A phenylalanine in a loop stands out at this binding site, its aromatic ring surrounded by side chains from the binder. It belongs to the target, a response regulator receiver protein from Geobacteraceae, whose nearby helices and loops make up the rest of the site. The binder is a nanobody, numbered sequentially along its chain and not by an antibody scheme.

Target sequence: MKKQRILVIDDDQTITTLLEGILEWAGFEVCLAGNAAEANKYIWDGVKPALIILDVMMPFLSGEKVAEIYKSNEATRDIPILYASAKSEGELQALVELTGACGYLQKPFGASRVVAAVRKILG

Starting nanobody: QLQLVESGGGLVQAGGSMRLSCAASGTITPDIMQWHRQAPGKQRELVAKIRDGRTDYDDSVKGRFTISRDNTKNTVYLQMNSLKVEDTAVYYCAAARYSYGIREYWGQGTQVTVSS

The two are predicted to dock like this:
């Protein structure tokens, strides 16, 4: 009955708008942040998201560094992370293994790939 | 809150040297500190970063620039040697903390102008 919340952290507004549309159509509540600092209010100041979709290539703190920080903190380490990036699948697989993320979405992606990846993590 | 104040910029001849300083306010010690720069008409780019004594540099400045940190003054420095005209930019200090939520901070910037 209650929609599961997905937090998207990506500095590209085209990507965040696309994911919001896809995921809301699929029945999720979506929160958007352009960087990790903007994400704080959705992680620390309320009900935690069920999933974080995290861009790797961000200007100040990269997604892999943000994931490392979240995984090292007891308050956030249980939130699953799904990378979204234009990096090669080999590079993304290595990042998943290094950081303990749940998987990845290689850009560009379509609605079916996004929904399938999210459902695999959240059920 | 953490405030960052850059200083040390100005006009310098090509081949010269200059040292920038970035003072972080209060007793708060950032986890990561970086220098970025923005040349006219260009995007802001990373120049150097320091975390836990480890340093990393953009390829365009390796061997010429050195980032260092004095924790007793809560200050980070950028020593710039063998300056080139292409180093002309506004230089920004950036810092991050992540003990409770991720916080990112930027200074106001300091102009560096390298004349030939």
């Amino acid at each position: 009955m209650k929609k599961q919340r997905i937090l998207v952290i990506d500095d590209d507004q085209t990507i965040t708008t696309l994911l919001e549309g896809i995921l809301e159509w699929a029945g999720f509540e979506v929160c958007l942040a352009g960087n990790a600092a903007e994400a704080n209010k959705y992680i620390w100041d309320g009900v935690k998201p069920a999933l974080i979709i995290l861009d790797v290539m961000m200007p100040f703190l990269s997604g892999e560094k943000v994931a490392e920080i979240y995984k090292s903190n007891e308050a956030t380490r249980d939130i699953p992370i799904l990378y979204a990036s234009a990096k090669s699948e080999g590079e993304l697989q290595a990042l998943v293994e290094l950081t303990g993320a749940c998987g990845y979405l290689q850009k560009p992606f379509g609605a079916s790939r996004v929904v399938a990846a999210v459902r695999k993590i959240l059920g | 809150q953490l405030q960052l104040v850059e200083s040390g910029g100005g006009l310098v001849q090509a081949g010269g040297s200059m040292r920038l300083s970035c003072a972080a306010s209060g007793t708060i010690t950032p986890d990561i500190m970086q220098w970025h720069r923005q040349a006219p008409g260009k995007q802001r780019e990373l120049v150097a970063k320091i975390r836990d004594g480890r340093t990393d540099y953009d390829d365009s400045v390796k061997g010429r620039f050195t980032i260092s940190r004095d924790n007793t003054k809560n200050t980070v420095y950028l020593q710039m040697n063998s300056l080139k005209v292409e180093d002309t930019a506004v230089y920004y200090c950036a810092a991050a903390r992540y003990s409770y939520g991720i916080r990112e901070y930027w200074g106001q910037g300091t102009q560096v102008t390298v004349s030939s």

All structures here are predicted, and every effect on binding is computed from them, not measured.

The phenylalanine is target F60, and at the start it meets binder Q34 in CDR1, A94, A96 and E104 in CDR3, and W106 in the framework. The middle of CDR3 lies against the target's helices. Each design below makes one edit to the binder, always beginning from the best design so far.

## Design 1: S99F

For the binder carrying S99F, predicted association with the target is disfavored relative to the start. S99, in CDR3, only grazes target N73, and with phenylalanine there the complex cannot be modelled with confidence. So slight a contact does not explain the loss, though a large ring may disturb the loop. Serine stays.

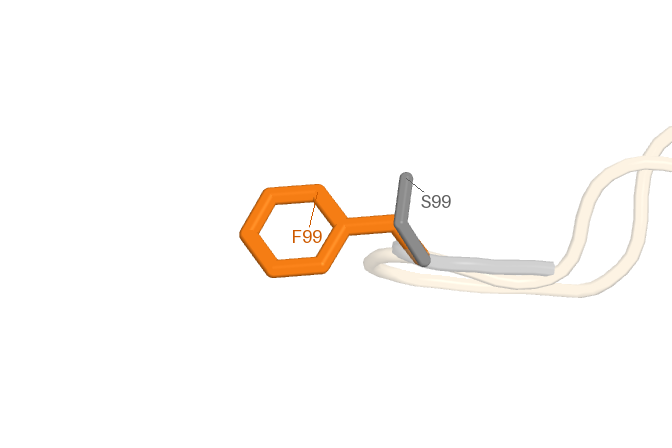
Close-up of S99F, with the old side chain gray and the new one orange; target residues, blue in the close-ups, are too distant to be drawn here. Dashes in these pictures mark polar contacts in a single prediction; the text follows the consensus of the predictions, so the two can differ.

## Design 2: A95V

The computed verdict on A95V is that binding is much worsened. A95 of CDR3 lies at the fringe of target F60, between two binder alanines that rest against the ring. The valine variant has no reliable placement on the target. Its branched side chain may displace those neighbors, and alanine is kept.

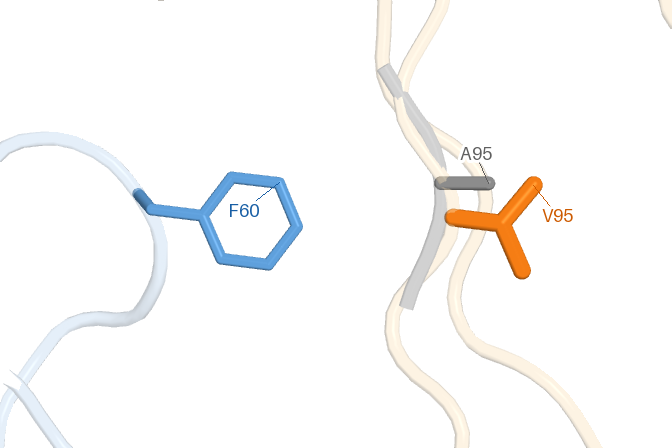
Close-up of binder edit A95V beside target F60.

## Design 3: I32V

In the prediction, I32V renders the binder far less sticky toward the target. I32, in CDR1, makes only glancing contact with target L61 and K65, yet shortening it by one carbon leaves the binding pose uncertain. The contacts do not account for so large an effect. The start remains the best design so far.

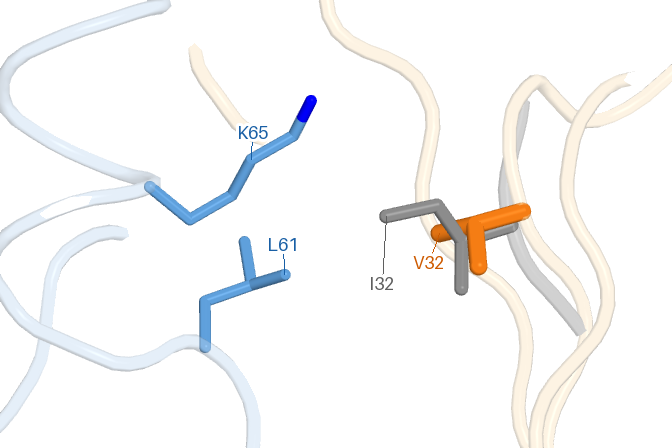
Close-up of binder edit I32V with target L61 and K65.

## Design 4: I102A

The I102A variant is expected to bind far less strongly than the best design so far. I102 of CDR3 nestles among target A36, V66, I69 and Y70, while its backbone hydrogen-bonds to target N40. With alanine, no dependable complex emerges. A methyl group is probably too small to cover this largely hydrophobic patch, so isoleucine stays.

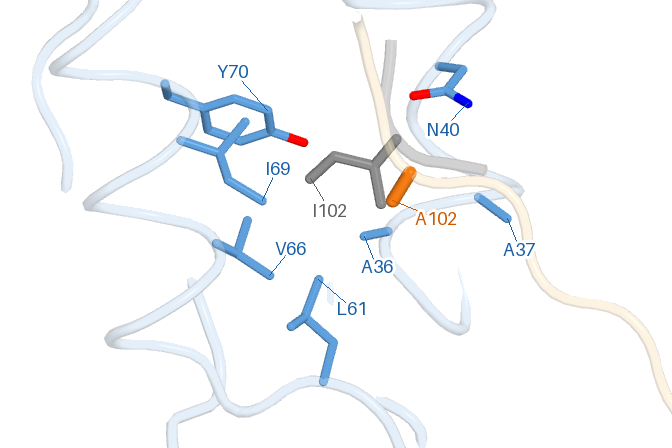
Close-up of binder edit I102A among target residues including A36, N40, V66, I69 and Y70.

## Design 5: G101A

Consider G101A. Relative to the best design so far, predicted affinity is raised. Glycine at this CDR3 position hardly reaches target N40 and W44, whereas alanine rests against both. Elsewhere, binder E104 gains contact with target L61, and binder I102 loses contact with target V66. The added methyl plausibly fills a small gap and may also restrain the loop. G101A is carried forward.

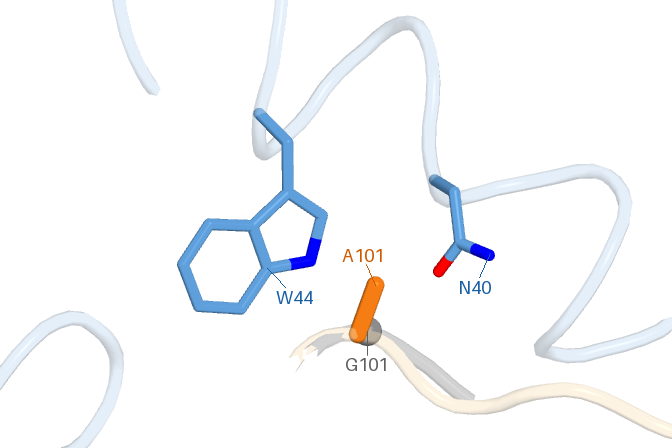
Close-up of binder edit G101A with target N40 and W44.

## Design 6: Q34M

With Q34M, modelled association is strongly disfavored relative to the best design so far. Q34 of CDR1 lies against target F60, and the methionine variant cannot be placed with confidence. Methionine often suits an aromatic neighbor, so the loss suggests that glutamine's shape or polar amide matters here. Glutamine is retained.

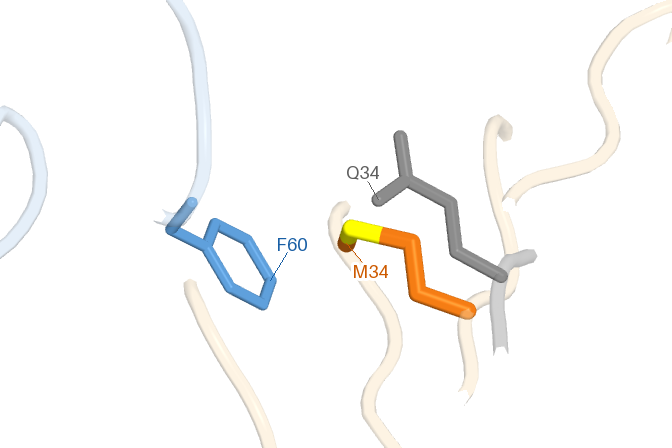
Close-up of binder edit Q34M next to target F60.

## Design 7: Y98H

For Y98H, the predicted verdict is sharply worsened binding. In the best design so far, Y98 of CDR3 hydrogen-bonds to target K65 and lies against both that lysine and target I69. Histidine gives no trustworthy pose. Its smaller, more polar ring is probably a poor partner for the hydrocarbon side chain of I69, and the edit is dropped.

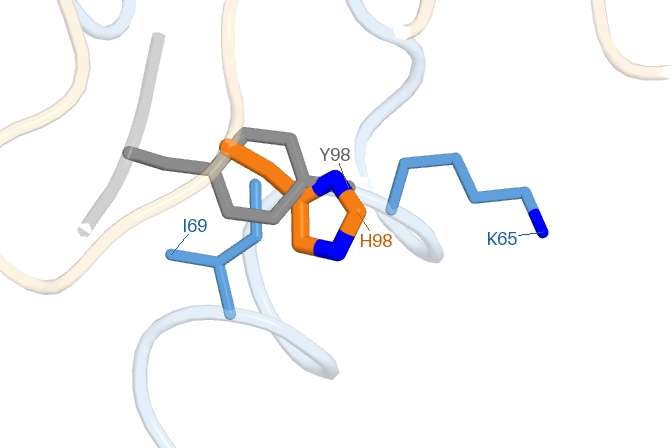
Close-up of binder edit Y98H with target K65 and I69.

## Design 8: E104Y

E104Y makes the binder less sticky toward the target in the model. E104, late in CDR3, contacts target A37, F60 and L61. Tyrosine keeps these partners and adds target N35, but binder A96 loses touch with target L61. The ring may crowd the neighboring fit: an added contact need not make a better interface. Glutamate stays.

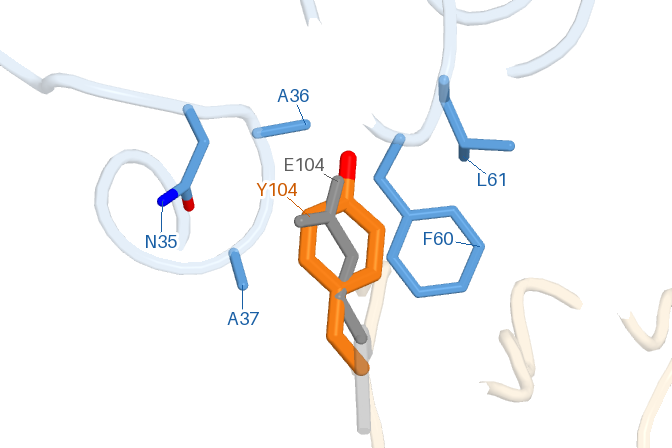
Close-up of binder edit E104Y with target N35, A36, A37, F60 and L61.

## Design 9: R51E

The R51E variant is predicted to bind more strongly than the best design so far. R51, in CDR2, holds a positive charge close to the positive charge of target K65. Glutamate forms a salt bridge with that same lysine. The likely reason for the gain is that a repulsion becomes an attraction. R51E is carried forward alongside G101A.

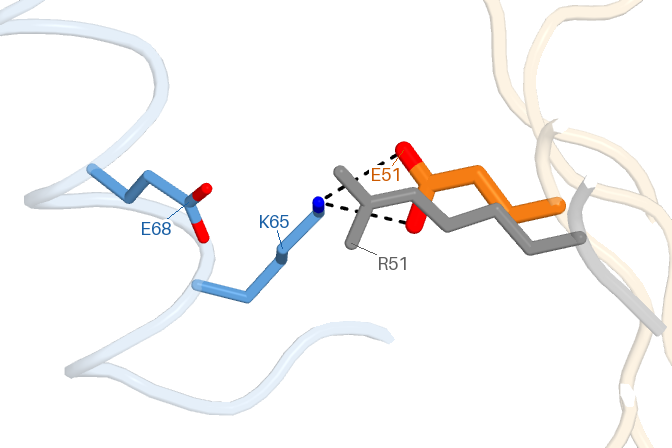
Close-up of binder edit R51E with target K65 and E68.

## Design 10: A101W

Take A101W next. Computed affinity is lowered relative to the best design so far. Tryptophan meets target N40 and W44, just as alanine does, so its much greater bulk brings no new partner. The space beside W44 seems better suited to a methyl group than to another large ring. Alanine is kept.

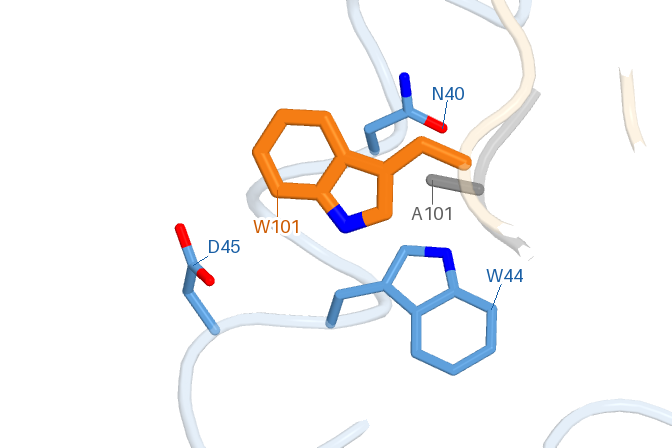
Close-up of binder edit A101W with target N40, W44 and D45.

## Design 11: I102Q

For the binder carrying I102Q, predicted association is heavily disfavored. In the best design so far, I102 contacts target A36, I69 and Y70 and keeps its backbone hydrogen bond to target N40. Glutamine leaves the pose unresolved. It has the length that alanine lacks, but burying its polar amide against this patch is probably costly. Isoleucine remains.

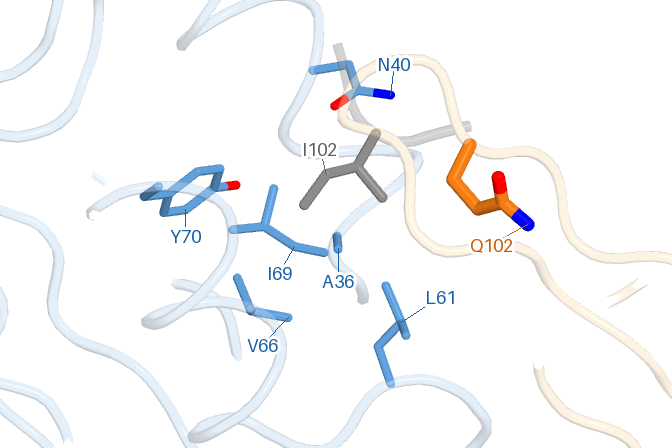
Close-up of binder edit I102Q among target residues including A36, N40, I69 and Y70.

## Design 12: I102D

The modelled verdict on I102D is that binding is greatly worsened. Aspartate puts a short, charged side chain where isoleucine meets target A36, I69 and Y70, and no convincing complex results. A carboxylate gives up water reluctantly, and this mostly nonpolar surface presumably offers little in return. The edit is set aside.

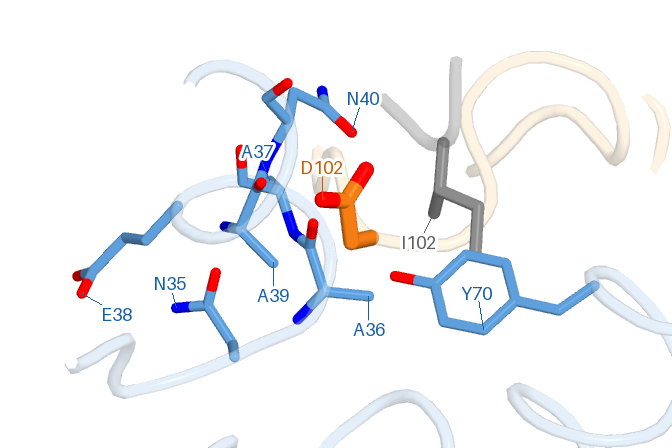
Close-up of binder edit I102D, with the variant laid onto the earlier design's pose, near target residues including A36, E38, N40 and Y70.

## Design 13: A101L

As computed, A101L leaves the binder less sticky than the best design so far. Leucine touches the same target residues as alanine, N40 and W44. With glycine, leucine and tryptophan all ranking below alanine, we can infer a narrow size preference: enough side chain to reach the helix, and little more. Alanine stays.

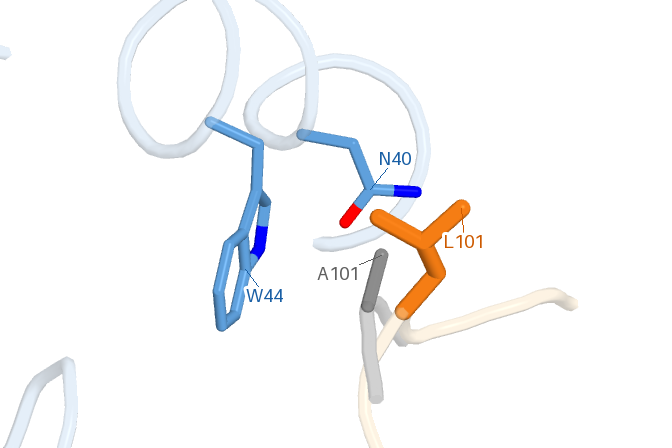
Close-up of binder edit A101L with target N40 and W44.

## Design 14: E104G

The E104G variant is expected to bind less strongly than the best design so far. Glycine gives up glutamate's contacts with target A37 and L61 and only brushes target F60. Binder H36 comes into contact with F60, apparently without making up the difference. The glutamate side chain seems to supply useful packing, and it is retained.

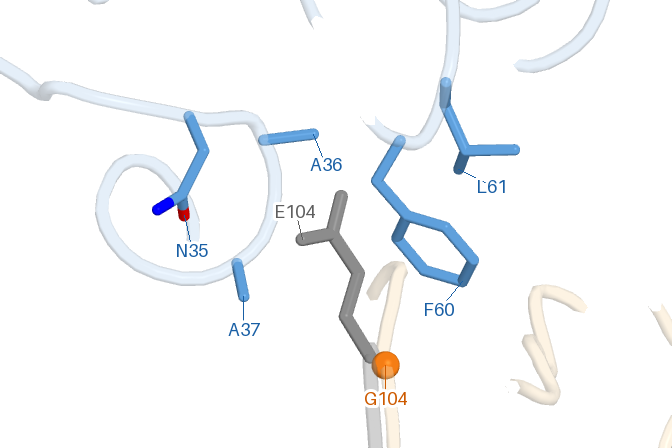
Close-up of binder edit E104G with target N35, A36, A37, F60 and L61.

## Design 15: I102A

Consider I102A again, now in a binder carrying A101 and E51. Predicted affinity falls far below that of the best design so far. Without the isoleucine side chain against target A36, I69 and Y70, the binder once more has no reliable placement. The gains at other positions evidently cannot replace this hydrophobic contact, so isoleucine is kept.

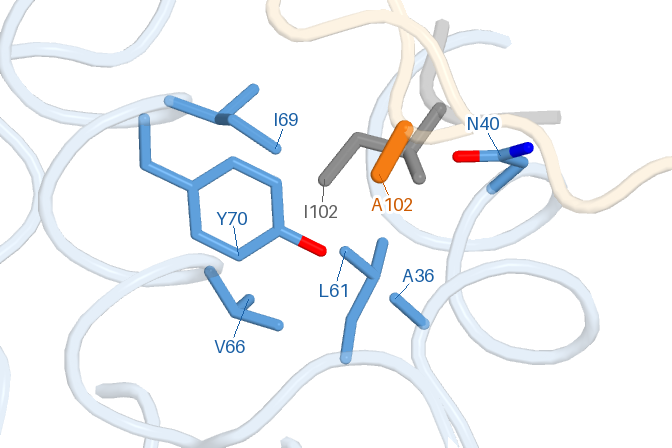
Close-up of binder edit I102A with target A36, N40, L61, V66, I69 and Y70.

## Design 16: Y100M

With Y100M, computed association is on par with the best design so far. Y100 of CDR3 leans against target W44, and methionine does likewise. This suggests that the contact needs a sizable nonpolar surface, which either a ring or a flexible thioether can offer. With no clear gain, tyrosine stays.

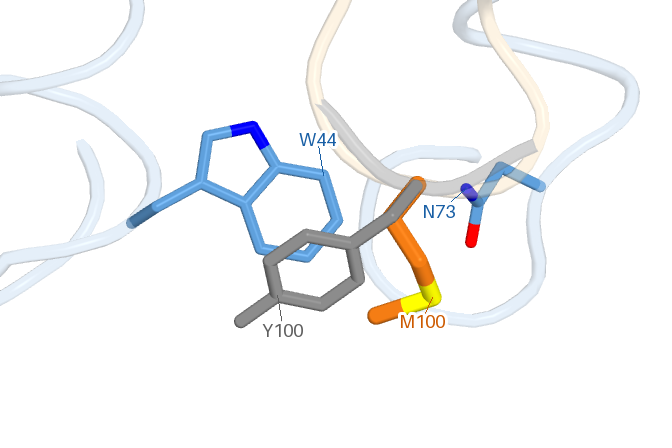
Close-up of binder edit Y100M with target W44 and N73.

## Design 17: E104F

For E104F, the predicted verdict is worsened binding. Phenylalanine retains target A37, F60 and L61 and reaches target N35, while binder Q34 gains a hydrogen bond to the backbone of F60. As with tyrosine, however, binder A96 loses its contact with L61. The repeated pattern points to the ring's bulk, more than tyrosine's hydroxyl, as the likely problem. Glutamate remains.

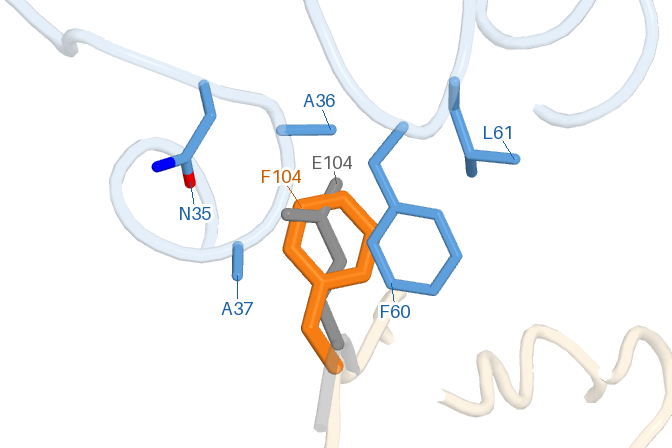
Close-up of binder edit E104F with target N35, A36, A37, F60 and L61.

## Design 18: Y98R

Y98R is predicted to make the binder far less sticky than the best design so far. Arginine still contacts target I69, as tyrosine does. Meanwhile binder I32 settles against target L61, and binder E104 trades L61 for target N35. These shifts do not readily explain so large a loss, but a positive charge near target K65 and the removal of the aromatic ring may both contribute. The edit is dropped.

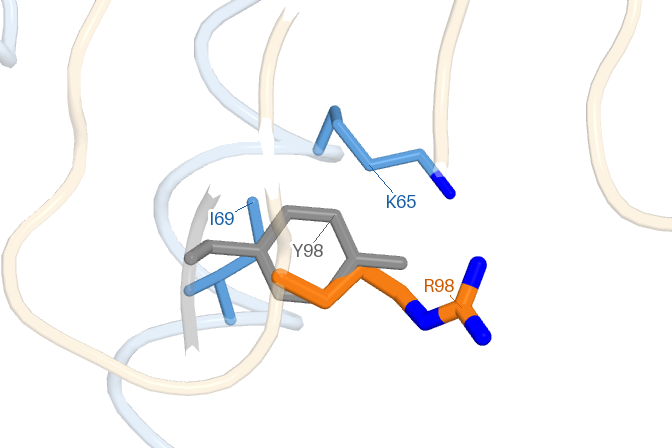
Close-up of binder edit Y98R with target K65 and I69.

## Design 19: Y98F

The Y98F variant is modelled to bind about as strongly as the best design so far. Phenylalanine preserves the contact with target I69. Tyrosine's earlier hydrogen bond to target K65 is already absent in the binder carrying E51, so the hydroxyl appears dispensable. Set beside histidine and arginine, this suggests that a largely nonpolar aromatic ring is what counts. Tyrosine is kept.

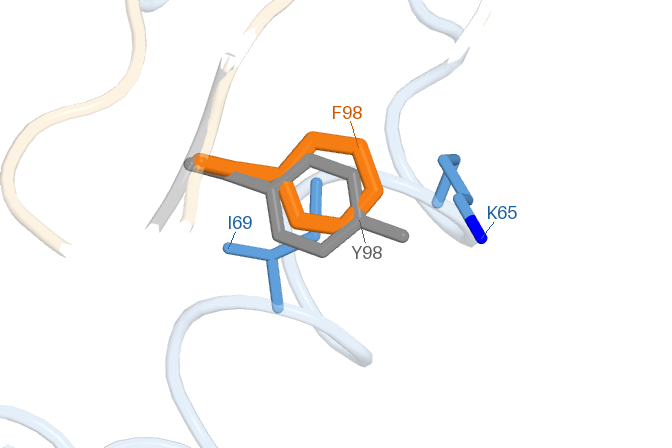
Close-up of binder edit Y98F with target K65 and I69.

## What the target wants from a binder

The best design overall carries G101A and R51E. It is predicted to bind far better than the start, and its interface is modelled with confidence.

Final nanobody: QLQLVESGGGLVQAGGSMRLSCAASGTITPDIMQWHRQAPGKQRELVAKIEDGRTDYDDSVKGRFTISRDNTKNTVYLQMNSLKVEDTAVYYCAAARYSYAIREYWGQGTQVTVSS

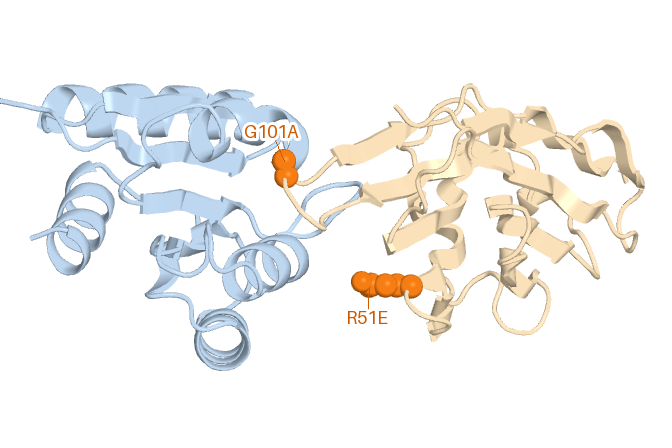
The whole final complex, with the target pale blue, the binder pale orange, and the side chains that differ from the start, binder E51 and A101, as orange spheres.

The predictions favor a CDR3 that lays hydrophobic side chains of well-matched size along the target's helices. Binder position 102 does best with isoleucine against target A36, I69 and Y70, and position 98 with tyrosine or phenylalanine against I69. Beside target W44, binder position 101 favors the small methyl of alanine, while position 100 accepts tyrosine or methionine. In CDR2, a negative charge at position 51 complements target K65.

Around target F60, the predictions favor keeping binder Q34, A95 and E104, along with I32 near target L61. Binder A94, A96 and W106 also contact F60, although no edit tests them. The changes to avoid in the binder, on these predictions, are a small or polar residue at 102, histidine or arginine at 98, a positive charge facing target K65, added bulk at 95 or 99, anything as large as leucine at 101, and either an aromatic ring or glycine at 104.